Client: The target is the serine/threonine-protein kinase RsbT: MENYTQEYNIERNDIANAGTVASLTKRALRKRGLSRDFIKQVTIGVYEAEINVVIHSYGGKVTVNITDDFVEVTFKDVGPGIPSIEQALTKGFSTASSYAIENGFGAGMGLPNIQAVSDEMELTSSEEGTYLHIKFNVNEDCYES

The starting minibinder is: EEELLRILEMRIKQRISDILRILVKQLKNEVHDDEKDSDEIEEIVEKVLGDLEDDDEKDDDKDDGKEEEEEEVLRKFRRLVRKFLRNFKDVFGD

Structure prediction before any mutation:
Amino acid sequence: MENYTQEYNIERNDIANAGTVASLTKRALRKRGLSRDFIKQVTIGVYEAEINVVIHSYGGKVTVNITDDFVEVTFKDVGPGIPSIEQALTKGFSTASSYAIENGFGAGMGLPNIQAVSDEMELTSSEEGTYLHIKFNVNEDCYES
Amino acid sequence: EEELLRILEMRIKQRISDILRILVKQLKNEVHDDEKDSDEIEEIVEKVLGDLEDDDEKDDDKDDGKEEEEEEVLRKFRRLVRKFLRNFKDVFGD
Repeated sequence: MENYTQEYNIERNDIANAGTVASLTKRALRKRGLSRDFIKQVTIGVYEAEINVVIHSYGGKVTVNITDDFVEVTFKDVGPGIPSIEQALTKGFSTASSYAIENGFGAGMGLPNIQAVSDEMELTSSEEGTYLHIKFNVNEDCYES
Repeated sequence: EEELLRILEMRIKQRISDILRILVKQLKNEVHDDEKDSDEIEEIVEKVLGDLEDDDEKDDDKDDGKEEEEEEVLRKFRRLVRKFLRNFKDVFGD
């Protein structure tokens, strides 16, 4: 099947449109005949990462690339970065105060969920932006039977 | 594995109220009303979530009235929340 490639711009704090990339990716995967379970795996990862760009960054760009062999999605934002990637990847049981919840840190940034569903995950961050690349391998078990 | 995906989806749903709190804070900054505290924001979020469970369709009538600026902010907030939740349903719904 022909490769699918799309780019999306995400504006800072555009919460109402959050999930658009995940929804369009889901539609593209359904069109290729992929199973509900595989699609859910991908959309969980994409949705969590998309929300991070909307809420925790100054905005950025998302590139979705779908081939017969994989789905890969790249999120590149323009700041302010993740202070501690190690802490952000720790599964936190939230003892968050009302202050933390009010500032959007109640359940963290969803990075453990993204890592759990991704076959490959590359994350780098600085004050100039965060780069997140996730990949999902496609094989025979991923198709609708 | 199917159980793992269900748990992860449920954790996303639990974050929805956190996301909505951020949206309320953003809209209040647009009105330039920074005196309200977190308790008031929480009350607004709970009220809107209660209204959306009933799946009501709201008119977008812009009649004049007291506190016109605050009424406009609440109307805009409801529209944005409805759009956010429709997108969420598109992603995780059947």

Consultant: Every structure and outcome here is a computed prediction, with nothing measured in an experiment.

Client: What does L5M+R15F+D18S+K83R do to the binder?

Consultant: Binder L5 rests on target D37, K40, Q41 and I44, while R15 forms a salt bridge with target E48. D18 grazes a target loop, and K83 hydrogen-bonds to target N17. The variant ranks lower. The binder shifts, and neither M5 nor F15 keeps a steady contact, although R83 bonds to the backbone of target A16. Phenylalanine cannot pair with an acid, so losing the bridge may contribute.

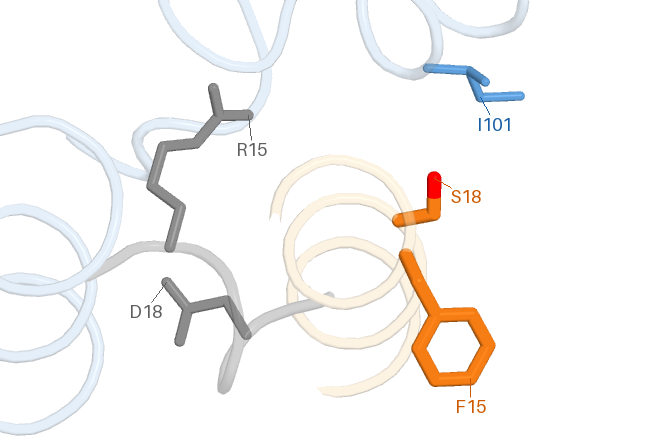
R15F+D18S near target I101, with the old binder laid onto the new pose, old side chains in gray, new ones in orange and target residues in blue. Each close-up shows one of several predicted models, with close polar atoms joined by dashes; the discussion ignores those that don't recur across predictions.

Client: With the start still the parent, what about L5E+L23V+N87S?

Consultant: Besides L5, this changes L23, which touches target I15, and N87, which bonds to the backbone of target A16. Predicted affinity is far lower, and the binder cannot be placed reliably. Glutamate near target D37 could be repelled, but no replacement is tested alone.

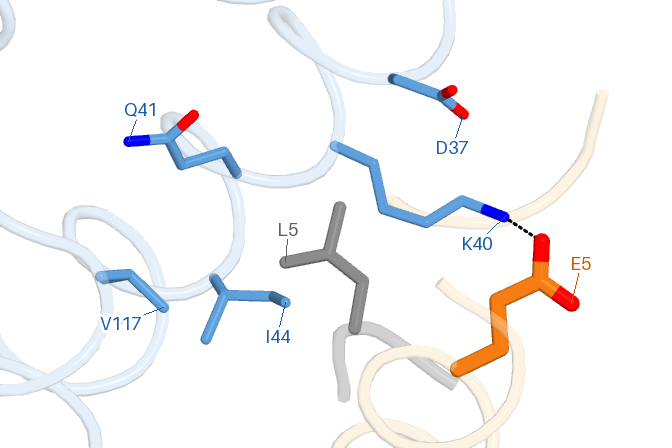
L5E beside target D37, K40, Q41 and I44.

Client: And L5Y+D18E+F88Y+V91I?

Consultant: Binder F88 and V91 both lie against target Y47, and V91 also meets target G19, A22 and S23. This is a predicted loss. I91 keeps the valine's contacts, but Y88 only skims target Y47, Y5 loses target D37 and I44, and E18 stays peripheral. Poorer hydrophobic packing is a plausible cause.

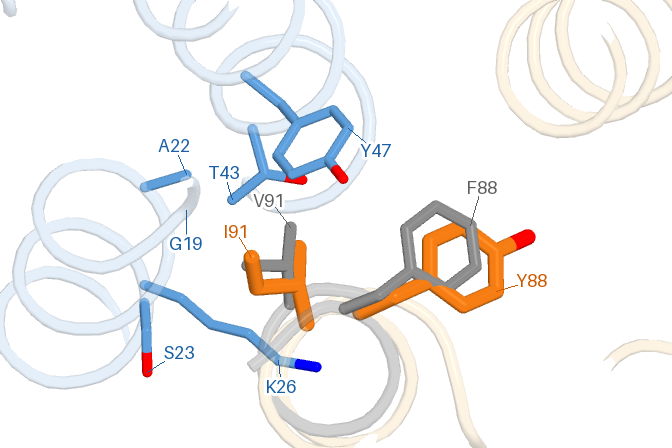
V91I+F88Y with target G19, A22, S23 and Y47.

Client: How does R15K+S38A+D90S fare?

Consultant: R15 pairs with target E48, S38 has no lasting target contact, and the backbone of D90 bonds to target K26. The variant is predicted to diminish binding sharply. No dependable structure emerges, so contacts cannot explain why. Lysine preserves the positive charge, and the loss cannot be pinned on it.

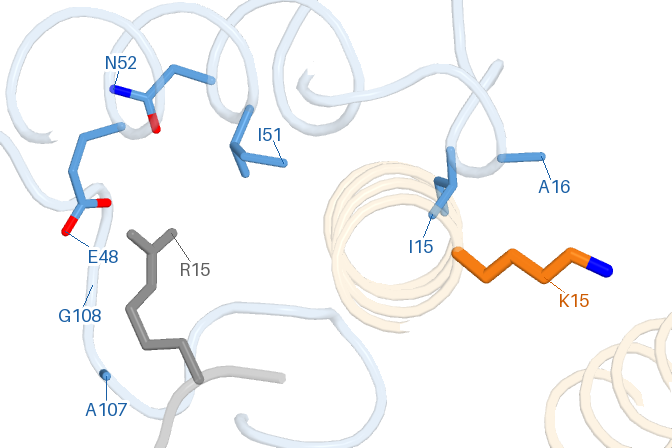
R15K near target E48, A107 and G108, with the variant laid onto the parent's pose.

Client: What happens with L5K+I12V+F92A?

Consultant: Binder L5, I12 and F92 converge on target I44, and the latter two also touch target Y47. The variant ranks far lower, with an uncertain binding arrangement. Shortening I12 and removing the F92 ring probably leaves this hydrophobic patch poorly covered, while K5 would bring a like charge near target K40.

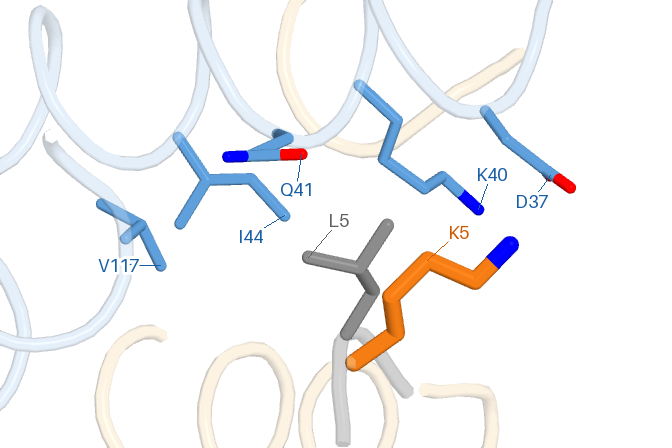
L5K beside target D37, K40, Q41 and I44.

Client: What about S38R+F84A+D90T?

Consultant: Alongside S38 and D90, this replaces F84, whose ring sits against target I15 and A18. The predicted loss is large, and the new contacts are unresolved. Alanine cannot fill the space of a ring, which may matter. D90 also changes in the earlier variant with D90S, but its role is not isolated.

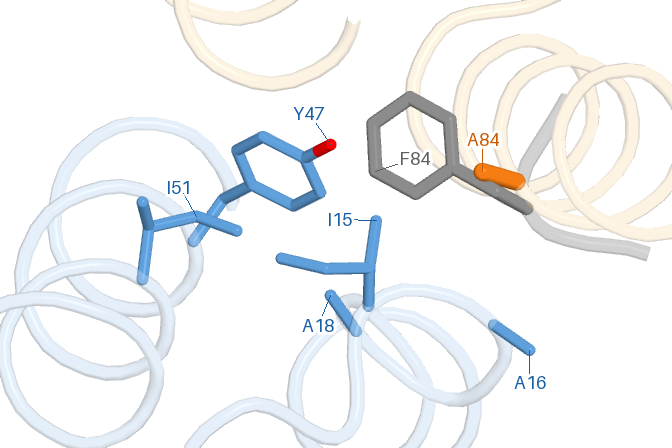
F84A with target I15, A16 and A18.

Client: And D18F+I41V+F88L+F92Y?

Consultant: In the parent, D18 is marginal and I41 has no steady target partner, while F88 and F92 both press on target Y47. Predicted affinity is much lower, with no trustworthy placement. Leucine removes a flat aromatic face and tyrosine adds a polar hydroxyl, either of which might disturb that packing.

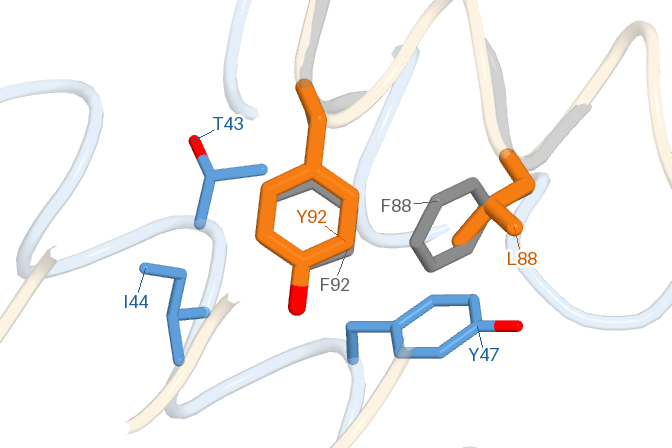
F92Y+F88L with target T43, I44 and Y47.

Client: Where does L23P+F84Y+N87Y land?

Consultant: Binder L23 and F84 share target I15, and N87 bonds to the neighboring target backbone. It ranks far below the parent, and its geometry is uncertain. Proline lacks the backbone hydrogen needed for helical bonding, so it may distort the first helix. The larger tyrosines could also crowd the interface.

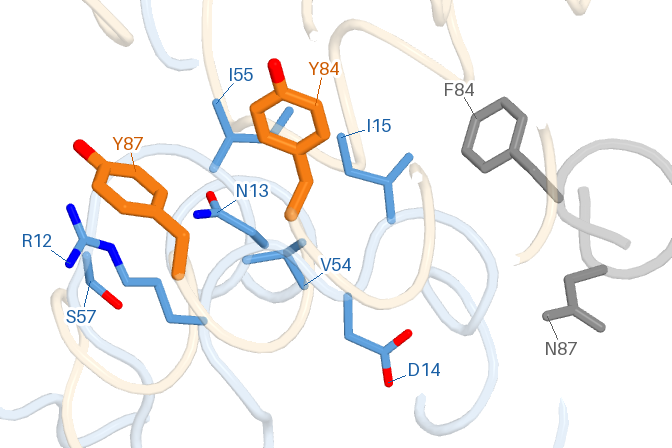
F84Y+N87Y near target N13, I15 and I55, with the variant laid onto the parent's pose.

Client: What does E2R+Q26D+S38Q+F84A do?

Consultant: Binder E2 sits near the similarly charged target D37, Q26 hydrogen-bonds to target N13, and F84 covers target I15 and A18. The combination is predicted to diminish binding, and its contacts cannot be read reliably. Arginine should suit a nearby acid, but losing the F84 ring or changing Q26 may outweigh any benefit.

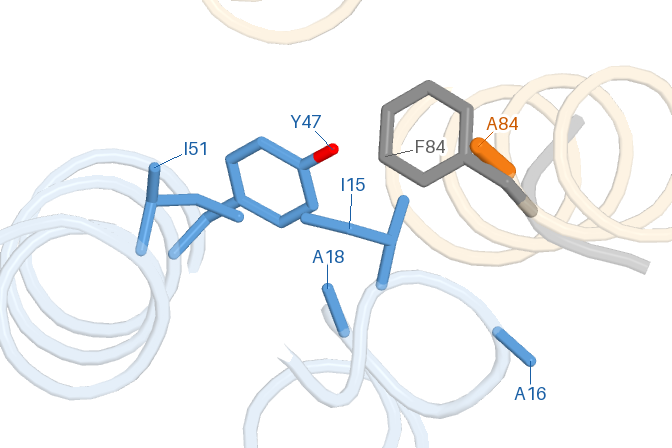
F84A beside target I15, A16 and A18.

Client: How about L8N+L80W+G93Q+D94W?

Consultant: L8 touches target I44 and N113, and L80 touches target A16. In the binder's tail, G93 bonds through its backbone to target K26, and D94 brushes target R30. A large predicted loss follows, without a clear bound structure. Polar asparagine may suit target I44 poorly, and bulky tryptophans or a less flexible tail could add strain.

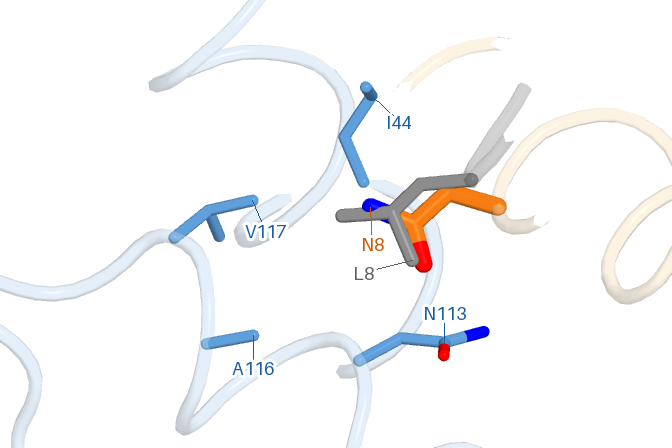
L8N with target I44, N113, A116 and V117.

Client: And R11Q+Q26E+K83N?

Consultant: Binder R11 lies near the positive target K91, while Q26 and K83 hydrogen-bond to target N13 and N17, respectively. Predicted affinity is lower. Q11 gains a bond to target N113, but E26 has no stable partner and N83 retains only its contact with target A16. The lost bonds may cost more than the new one supplies.

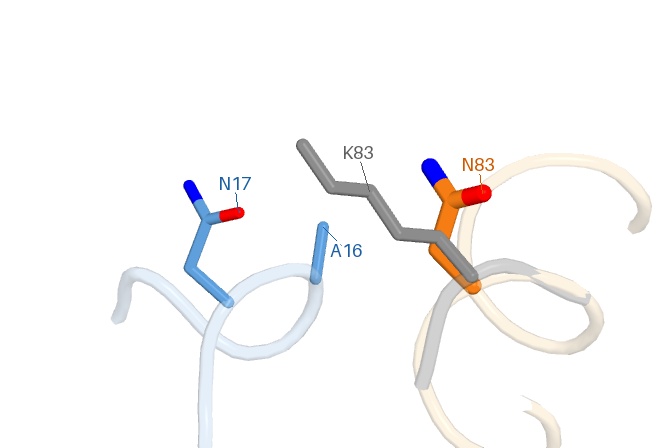
K83N with target A16 and N17.

Client: What comes of R6N+R15K+K47V?

Consultant: Neither R6 nor K47 of the binder holds a steady target contact, whereas R15 bridges to target E48 and leans on target A107. This is predicted to boost binding, and the variant becomes the parent. N6 hydrogen-bonds to target K40. K15 keeps the arginine's contacts and adds a bond to the backbone of target G108. These added bonds may explain the gain, though R15K also appears in an earlier large loss and cannot take sole credit.

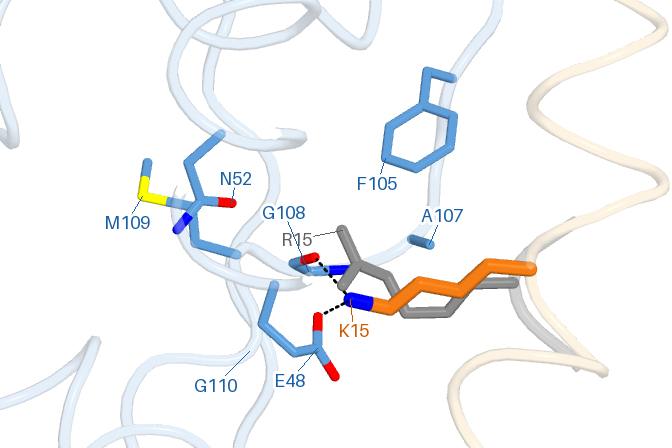
R15K with target E48, A107 and G108.

Client: On that parent, what does E2R+V24A+K66E do?

Consultant: Binder E2 still faces the negative target D37, and V24 and K66 have no persistent contact with the target. The variant ranks higher, so all three replacements carry forward. R2 now forms a salt bridge with target D37. Turning repulsion into attraction is the likeliest reason, although the other replacements may contribute, and E2R does not rescue the earlier variant containing F84A.

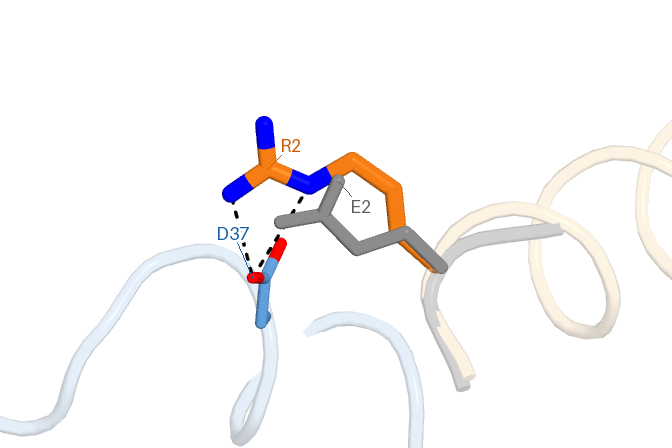
E2R beside target D37.

Client: What about L5W+I12H+I16F+F84V?

Consultant: In this parent, L5 and I12 meet target I44, I12 and I16 meet target Y47, and F84 meets target I15 and A18. Predicted affinity is far lower, and the binder's placement is doubtful. Larger rings at positions 5 and 16, a polar ring at 12 and a smaller side chain at 84 plausibly spoil the fit.

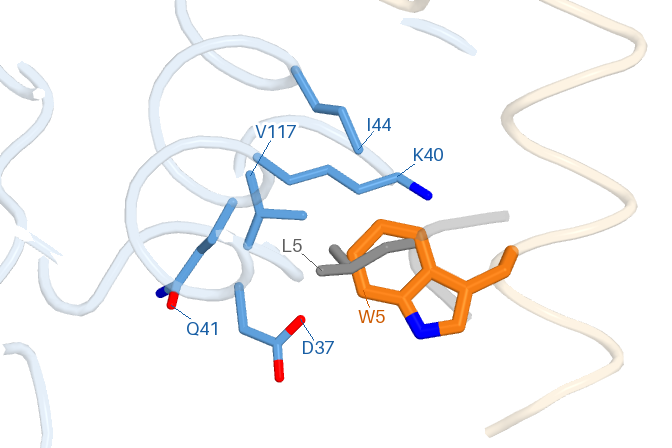
L5W beside target D37, K40, Q41 and I44.

Client: And E9V+R11Q+L80I+V91S?

Consultant: Binder E9 forms a salt bridge with target K40, and R11 now bonds to target N113. L80 touches target A16, while V91 nestles among target G19, A22, S23, T43 and Y47. The result is a predicted gain, making this the parent. V9 gives up the bridge but lies against target K40 and I44, Q11 keeps the bond to target N113, and I80 also reaches target I15. S91 hydrogen-bonds to the backbone of target G19 and S23. Extra hydrophobic contact and a small hydroxyl suited to nearby backbone may together repay the lost bridge.

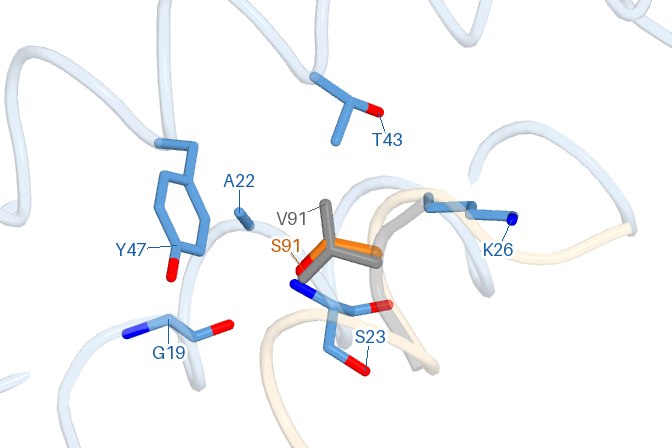
V91S with target G19, S23, K26 and Y47.

Client: How does K15A+I80V+F92I compare?

Consultant: K15 engages target E48, A107 and G108, I80 touches target I15 and A16, and F92 covers target T43, I44 and Y47. The variant ranks much lower. V80 and I92 keep the same partners, but binder A15 has no steady contact. That points toward the lost salt bridge and backbone bond, though the smaller hydrophobic side chains may also fit less snugly.

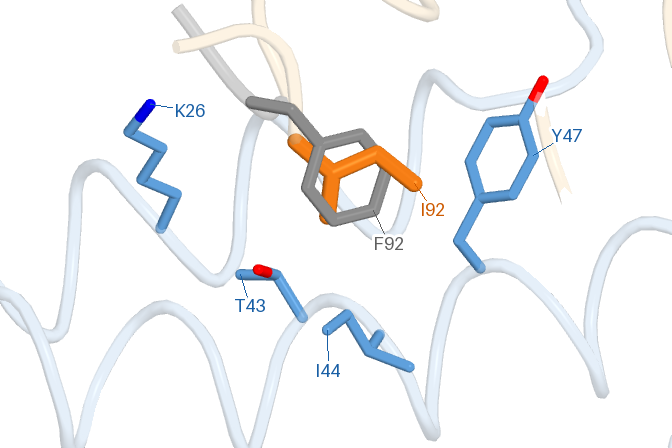
F92I with target T43, I44 and Y47.

Client: What happens with L5N+N6Y+I19V+L23I?

Consultant: Binder L5 rests on target K40, Q41 and I44, N6 bonds to target K40, and both I19 and L23 touch target I15 and F105. This is predicted to diminish binding greatly. N5 loses target Q41, Y6 finds no lasting partner, and V19 and I23 keep target I15 but lose target F105. Even conservative replacements change reach and branching, and these small losses may add up.

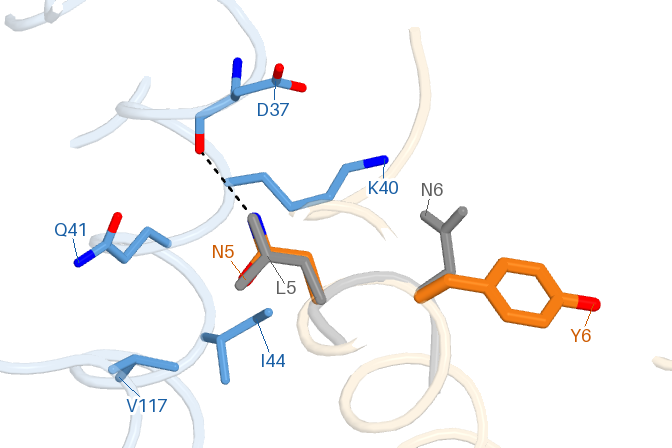
L5N+N6Y beside target D37, K40, Q41 and I44.

Client: Which design ranks highest overall?

Consultant: The one combining R6N+R15K+K47V, E2R+V24A+K66E and E9V+R11Q+L80I+V91S. Its predicted affinity is far higher than the start's, and its interface is modelled with confidence. Its sequence is: ERELLNILVMQIKQKISDILRILAKQLKNEVHDDEKDSDEIEEIVEVVLGDLEDDDEKDDDKDDGEEEEEEEVLRKFRRIVRKFLRNFKDSFGD

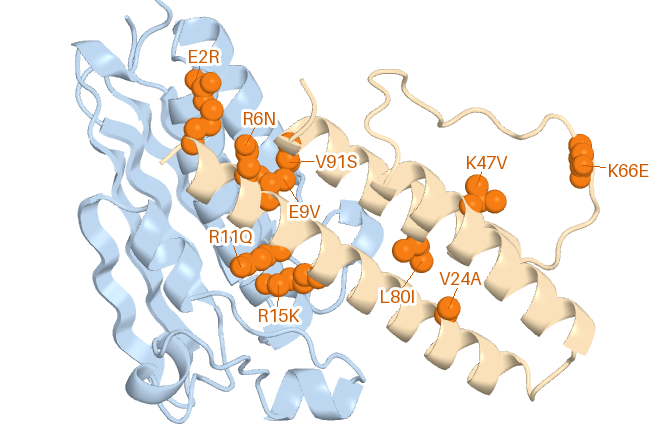
The final complex, with the target pale blue, the binder pale orange and side chains that differ from the start as orange spheres.

Client: So what does RsbT want from a binder?

Consultant: The predictions favor close hydrophobic packing from the first and third helices. Aliphatic L5, L8, V9, I12 and I16, with aromatic F88 and F92, cover the region around target I44 and Y47. Binder I19, I22, L23, I80 and F84 cover the region around target I15 and F105.

Around that packing, they favor positive side chains at binder positions 2 and 15, facing target D37 and E48, and amides at 6 and 11, facing target K40 and N113. Binder K83, N87 and the small S91 supply hydrogen bonds along the target stretch from A16 to S23, while the backbone at the binder's end holds target K26.

They disfavor variants that remove the charge at position 15, replace L5 or the phenylalanines, or put proline in the first helix. Since replacements always come in groups, each preference for a single position remains an inference.